Designing a minibinder against HxsD

An aspartate on a helix of the target draws a cluster of binder side chains around it, some positively charged, some polar and some nonpolar. The target is the His-Xaa-Ser system protein HxsD from Labilibaculum, possibly a single domain of it, and the binder is a 71-residue minibinder that meets it with two helices. All structures and outcomes here are computed predictions, and none has been measured.

Target sequence: MSNEISQTSFQIKASGDYYTESIISKCIYWLCNKYLVSVSKSNDDFIVDIQKKEDHFIDGEIDQIESKFYQDLNDYKTREMIQEETRSIKDILLVKAFSHGIDINDKLITQILDNAND

Starting binder: SSRAEQLRFLRAALKTVEDFERAAKRIAERNRRRLEAGDEGSAELLEEYKEAAREYRSERKLIRALIRELQ

Computed backbone of the complex, before any changes:
């Protein structure tokens, strides 16, 4: 991703249509230990401003931060996508079981409902 | 719908959940290695994906039980 780079700060842009505020917050949490991090939203994009507290960025440091940030974005988004698909599967299984007269005992129904709460 | 249609649906759902379980285990393992290499932030992703794998394992077992009931 093409970002504006300076000796003391740089920005990362992430799609607000694809990522949620929750995902962005999780990705920046550990950066706040070492950097001054602020997040704003411009139209449909999150703008993450990352600033050195005292020194300048050294060679490779910005690339490392960006690489980790995007890896974390992908992992958190993948978790979200899988959770949504799995929730859909649970709902469809219940509807199909009852709509088509599958003889499901009370233990199986309870397990389906319990797994939806776990 | 027919028993055959129900089984086709359940077998497709089983494959999806099995694929998700394998993916979750792989991503958990990647984050475990990152954590061992000193990336402290990977601990949360490791826990997230370990939990995901447990959820999919439970769903896989339930779908298999439903298939067994219909066969």
């Amino acid at each position: 991703m093409s970002n504006e780079i300076s000796q003391t700060s740089f920005q990362i842009k992430a799609s607000g249509d694809y990522y949620t505020e929750s995902i962005i917050s999780k990705c920046i949490y550990w950066l706040c230990n070492k950097y001054l991090v602020s997040v704003s939203k411009s139209n449909d994009d999150f703008i993450v401003d990352i600033q050195k507290k005292e020194d300048h960025f050294i060679d490779g440091e910005i690339d490392q931060i960006e690489s980790k940030f995007y890896q974390d974005l992908n992992d958190y988004k993948t978790r979200e996508m899988i959770q949504e698909e799995t929730r859909s599967i649970k709902d469809i299984l219940l509807v199909k079981a009852f709509s088509h007269g599958i003889d499901i005992n009370d233990k199986l129904i309870t397990q389906i409902l319990d797994n939806a709460n776990d | 719908s027919s028993r055959a249609e129900q089984l086709r649906f359940l077998r497709a759902a089983l494959k999806t959940v099995e694929d998700f379980e394998r993916a979750a285990k792989r991503i958990a393992e990647r984050n475990r290695r990152r954590l061992e290499a000193g990336d402290e932030g990977s601990a949360e992703l490791l826990e997230e994906y370990k939990e995901a794998a447990r959820e999919y394992r439970s769903e896989r077992k339930l779908i298999r039980a439903l298939i067994r009931e219909l066969q």

That aspartate is D75. At the start it forms salt bridges with binder R30 and R34, accepts a hydrogen bond from N31, and lies against L45 and Y49. Farther along, binder F20, T16 and F9 rest on target I82, I89 and I92. Each round mutates the best design so far, and mutations carry forward only when predicted affinity rises.

Round 1 makes R34Q in the binder's first helix, and predicted affinity rises. The arginine's salt bridge with target D75 gives way to a glutamine hydrogen bond with target Q71. Binder R30 also gains a hydrogen bond to Q71, and binder S42 gains one to target K68. With R30 already beside D75, a neutral partner for Q71 may be worth more than extra positive charge. Q34 is kept.

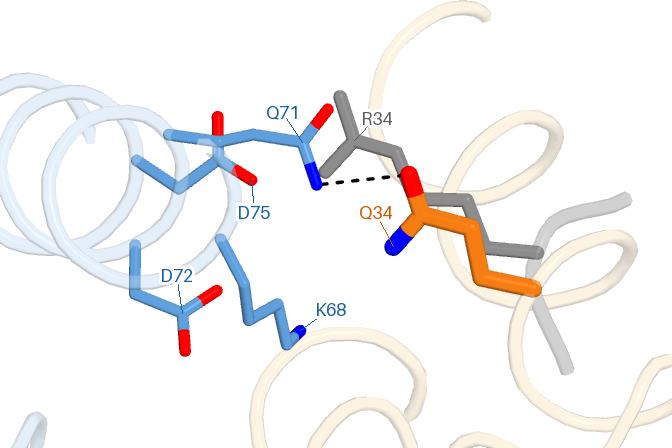
R34Q, with the old side chain in gray, the new one in orange, and target K68, Q71, D72 and D75 in blue. Each close-up shows one of several predicted models, with close polar atoms joined by dashes; some don't hold up in repeat predictions, and the text doesn't count them.

Round 2 tries F9H near the start of the same helix, and predicted affinity falls. Phenylalanine lies against target I92, whereas histidine hydrogen-bonds to target K96. The polar ring probably gains too little to repay the lost hydrophobic contact, and F9 stays.

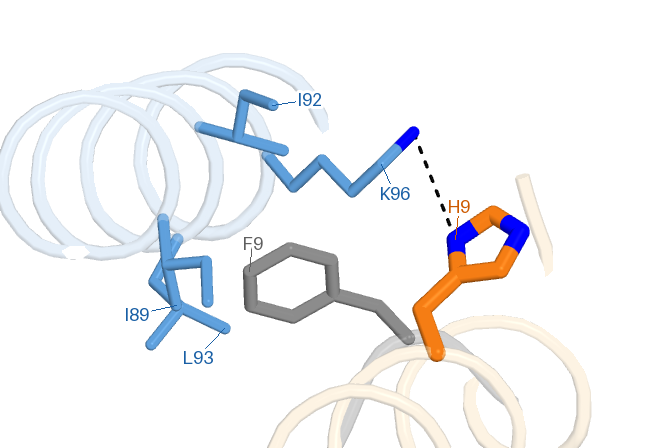
F9H beside target I89, I92, L93 and K96.

In round 3, A52Y in the second helix lowers predicted affinity sharply. The alanine sits against target R79, and with tyrosine there the binder cannot be placed reliably. A likely reading is that a space suited to a methyl group has no room for a ring.

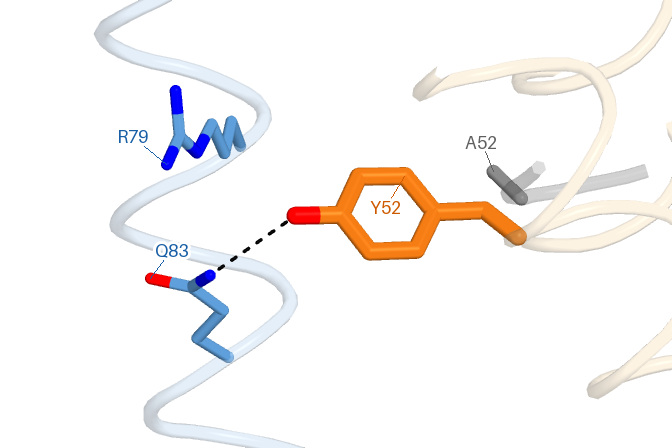
A52Y with target R79 and Q83.

Round 4 introduces E44P early in the second helix, and predicted affinity rises. The glutamate leans on target Y76 and hydrogen-bonds to it, while proline only grazes target W30 and Y76. These lighter contacts do not explain the gain, though proline may help by restricting the backbone near the start of the helix. P44 carries forward.

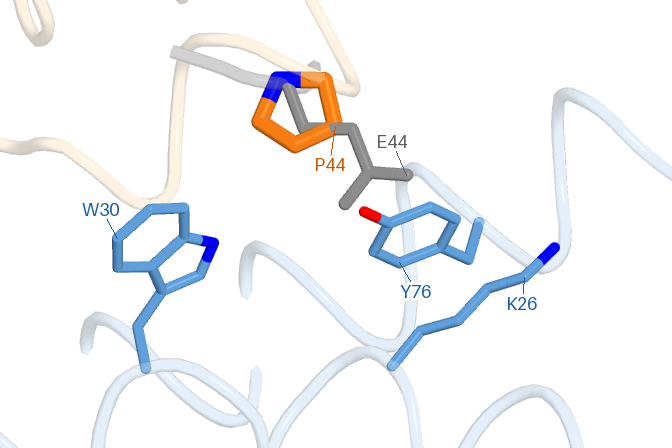
E44P near target K26, W30 and Y76.

Round 5 combines A13L, T16I and L45I, and predicted affinity falls steeply. In the first helix, L13 settles against target I89 and L93 where alanine only brushed I89, but I16 loses the threonine's contact with I89. In the second, I45 keeps the leucine's target partners, D72, D75 and Y76. Binder E48 gains a salt bridge with target K26, while binder E51 and E55 come close to the similarly charged target D118. That repulsion may contribute, but no single mutation can be blamed.

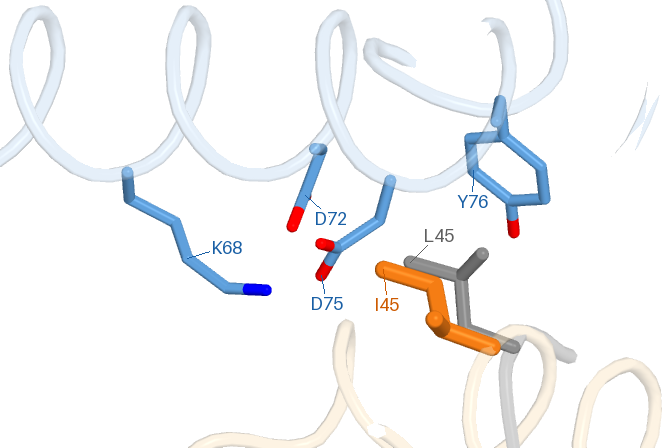
L45I among target K68, D72, D75 and Y76.

With R30L in round 6, predicted affinity again drops a long way. This first-helix arginine lies along target Q71, hydrogen-bonds to it and pairs with target D75. Leucine can supply neither polar interaction, which plausibly explains why the variant has no dependable bound structure.

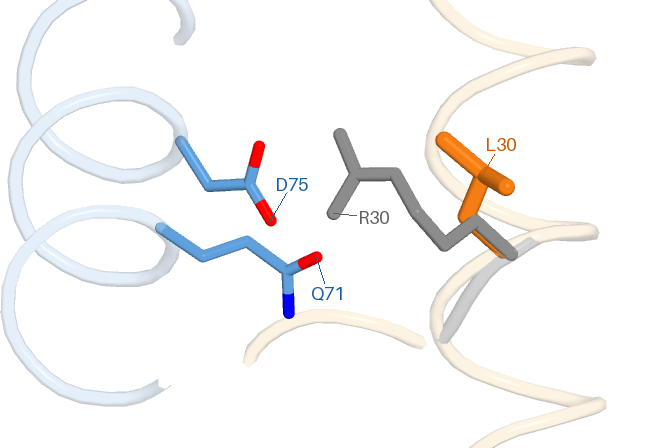
R30L, laid onto the earlier design's pose, with target Q71 and D75.

Round 7 tests F20L in the middle of the first helix, and predicted affinity falls. The ring spans target I82, E85 and T86, while leucine reaches only I82. In this version of the binder, the smaller side chain seems to leave useful surface uncovered.

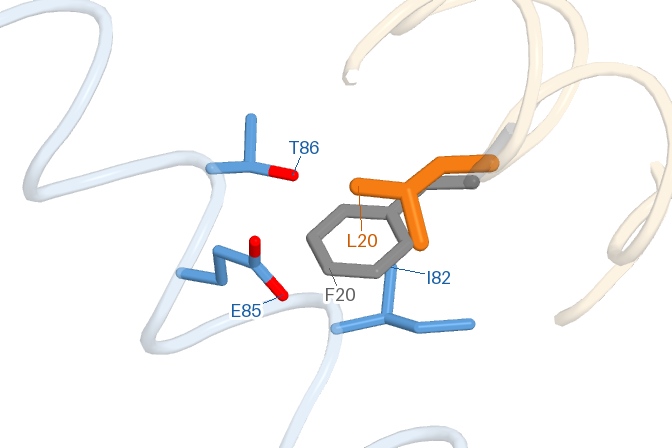
F20L facing target I82, E85 and T86.

Round 8 places E59L in the second helix, and predicted affinity rises. Both side chains rest against target K90, and elsewhere binder Y56 gains a hydrogen bond to target R79. Lysine has a long hydrocarbon stem beneath its charge, which may suit leucine well. L59 joins Q34 and P44 in the best design so far.

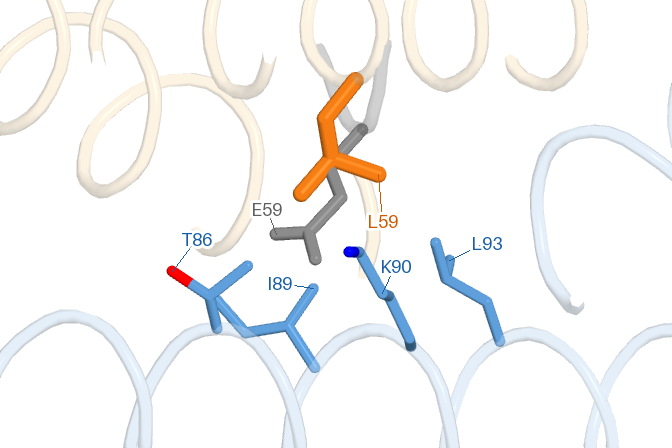
E59L with target T86, I89, K90 and L93.

R33K, in round 9, leaves predicted affinity about where it was. Neither arginine nor lysine holds a lasting contact with the target from this first-helix position, and the charge is conserved, so there is little for the interface to respond to.

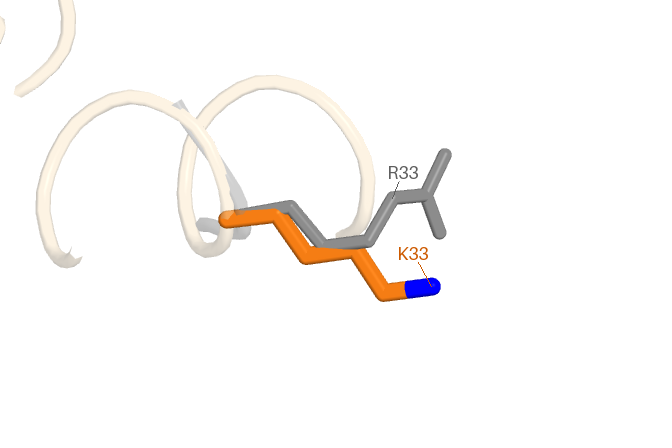
R33K, with no target residue near enough to draw.

Round 10 brings together F9Y, L45R and K61G, and predicted affinity falls by a wide margin. Beforehand, F9 lies on target I92, L93 and K96, L45 lies on target D72, D75 and Y76, and K61 has no regular partner. The variant's placement is too uncertain to read contacts from. A hydroxyl in a nonpolar patch, a long charged side chain in a packed site and a helix-loosening glycine are all possible causes.

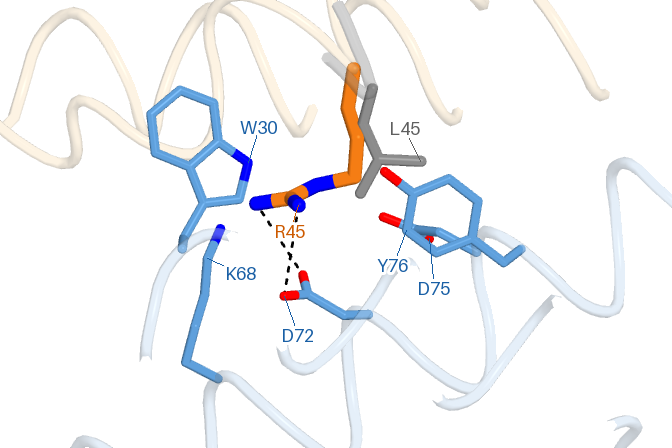
L45R with target W30, K68, D72, D75 and Y76.

Round 11 makes L62F late in the second helix, and predicted affinity hardly moves. Leucine touches target I112, and phenylalanine extends to target L93, L108 and Q111 as well. A wider footprint need not improve a design, and L62 remains.

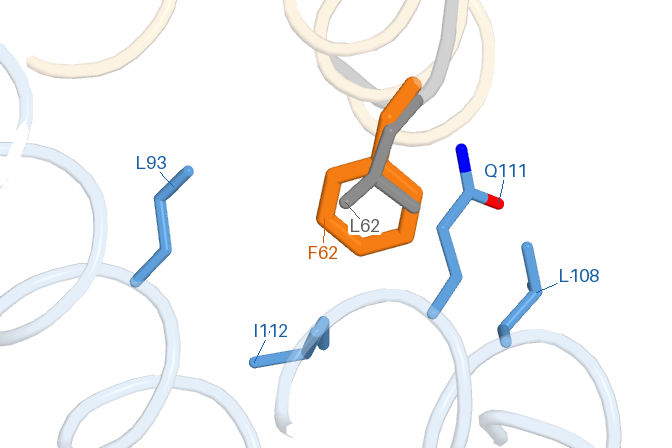
L62F beside target L93, L108, Q111 and I112.

In round 12, F9L, A23T and E47A together leave predicted affinity essentially unchanged. L9 gives up the ring's contacts with target I92 and L93 and only skims K96, while binder I63 comes to rest on L93, perhaps compensating. T23 makes a faint new contact with target I82, and position 47 has no steady partner either way.

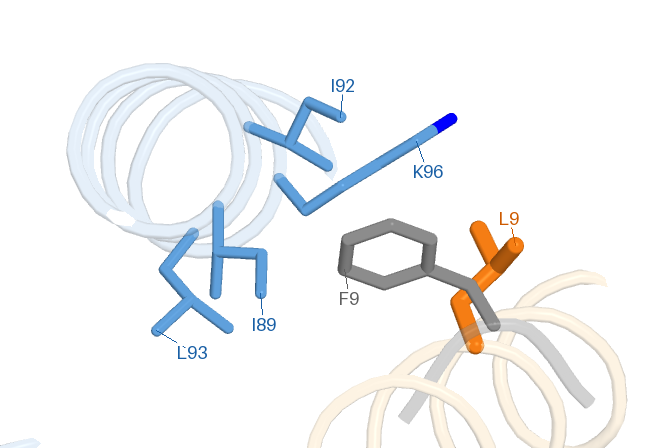
F9L near target I89, I92, L93 and K96.

Round 13 tries F9M alone, and predicted affinity holds level. Methionine retains target K96 but not I92 or L93. Binder I63 again takes up L93, and binder E55 meets target K90. Set beside the histidine result, this suggests that nonpolar character matters more at position 9 than any particular contact.

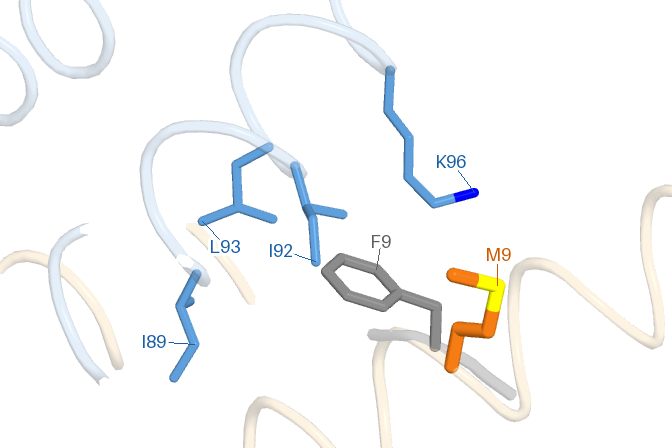
F9M with target I89, I92, L93 and K96.

Round 14 combines F20L, L45I and R57P, and predicted affinity rises. Position 20 keeps target E85 and exchanges I82 for I109, I45 retains target D72, D75 and Y76, and position 57 makes no lasting contact before or after. Binder I27 now meets target D75 and T78, and binder E48 meets target Y76, while binder Y56 loses its hydrogen bond to target R79 and its contact with I82.

Proline tends to bend a helix, so P57 may shift how the binder sits, but its effect is not isolated. All three mutations carry forward, including F20L, which on its own lowers predicted affinity. A mutation's result alone does not settle how a combination containing it will fare.

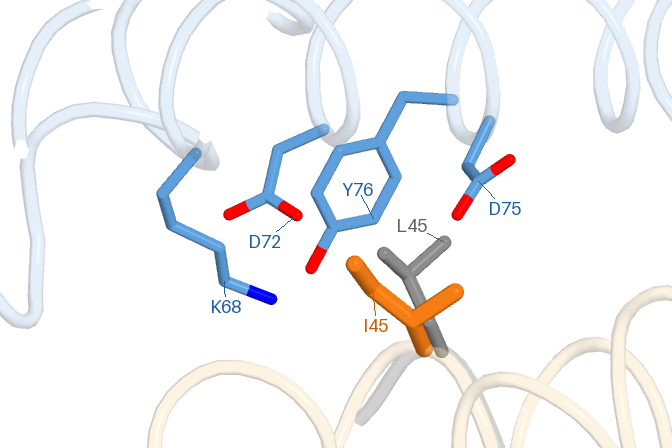
L45I, with the old binder laid onto the new pose, beside target K68, D72, D75 and Y76.

Round 15 introduces F9W, with no appreciable change in predicted affinity. Phenylalanine now touches only target I92, whereas tryptophan covers I89, I92, L93 and K96. Binder I27 loses target T78, however, which may offset the added coverage.

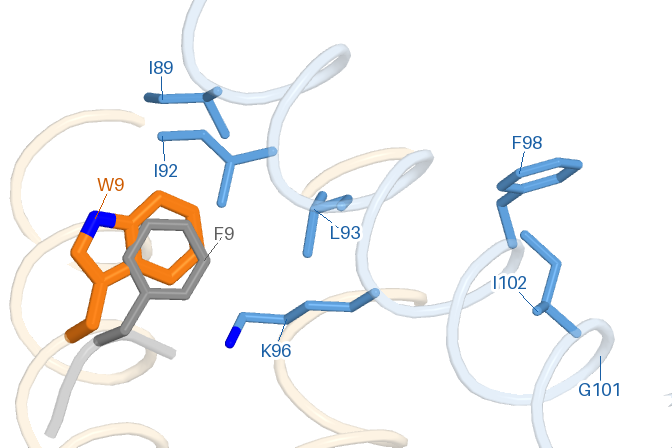
F9W among target I89, I92, L93, K96, F98, G101 and I102.

After L10M in round 16, predicted affinity is much the same. This first-helix methionine makes fuller contact with target L93 than leucine does, but binder I27 again slips off target T78, and no net benefit appears.

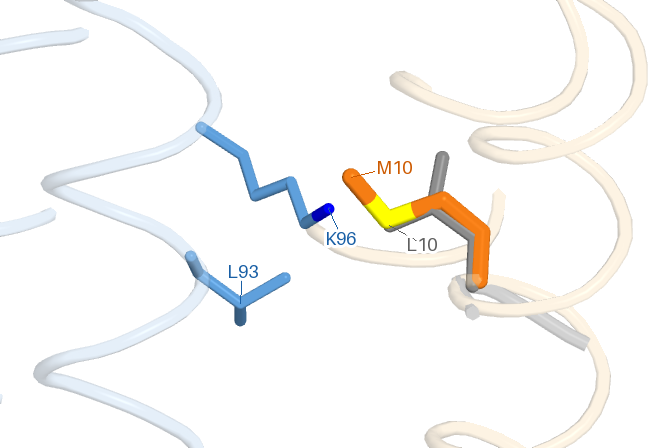
L10M, with the old binder laid onto the new pose, near target L93 and K96.

Round 17 makes E5T near the binder's N terminus, and predicted affinity stays about level. The glutamate's glancing contact with target S99 disappears, and binder T16 gains contact with target E85. Position 5 seems too peripheral to matter much.

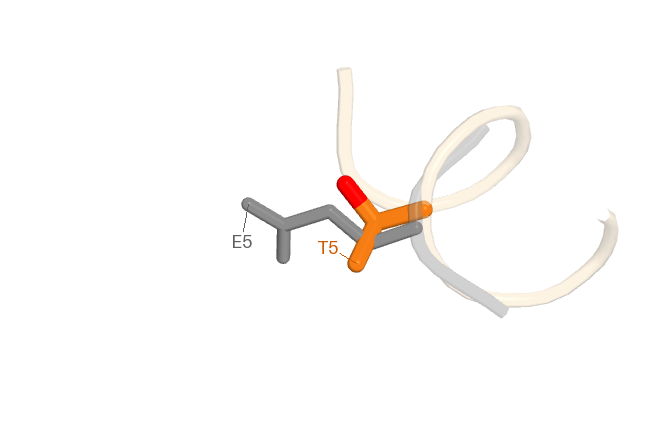
E5T, with the old binder laid onto the new pose and no target residue close enough to show.

The best design overall comes from round 14 and carries F20L, R34Q, E44P, L45I, R57P and E59L. Its predicted affinity is far above that of the start, and its interface is modelled with confidence.

Final binder: SSRAEQLRFLRAALKTVEDLERAAKRIAERNRRQLEAGDEGSAPILEEYKEAAREYPSLRKLIRALIRELQ

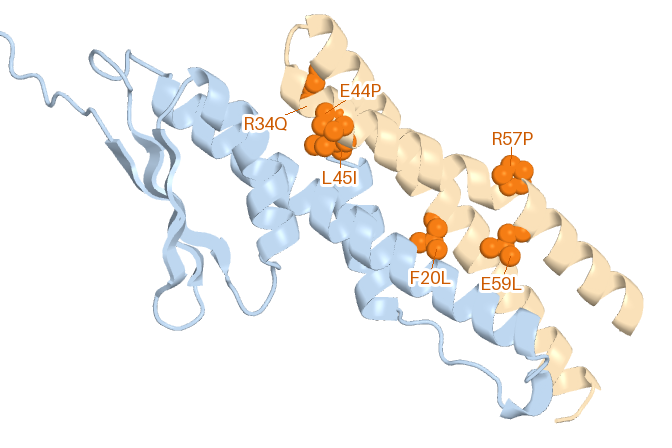
The final complex, with the target in pale blue, the binder in pale orange and the side chains that differ from the start as orange spheres.

The predictions favor a polar network around target D75 and Q71, with arginine at binder position 30, asparagine at 31 and glutamine at 34. Beside it, an aliphatic residue at 45 and tyrosine at 49 cover the target helix from D72 to R79, binder D39 pairs with target K68, and binder E48 pairs with target K26 and R79. Binder R26, I27 and R30 also reach the target's C-terminal stretch, N115 to N117. Of all these binder positions, only 30, 34 and 45 are tested by mutation.

Along target I89 to K96, the predictions favor nonpolar side chains: leucine at binder position 59 against target K90, and phenylalanine at 9, where methionine or tryptophan does about as well. Proline is favored at 44, while L20, I45 and P57 are supported only as a set. The predictions argue against trading R30 for a nonpolar residue, putting a bulky ring at 52, placing histidine at 9, or shrinking F20 to leucine on its own.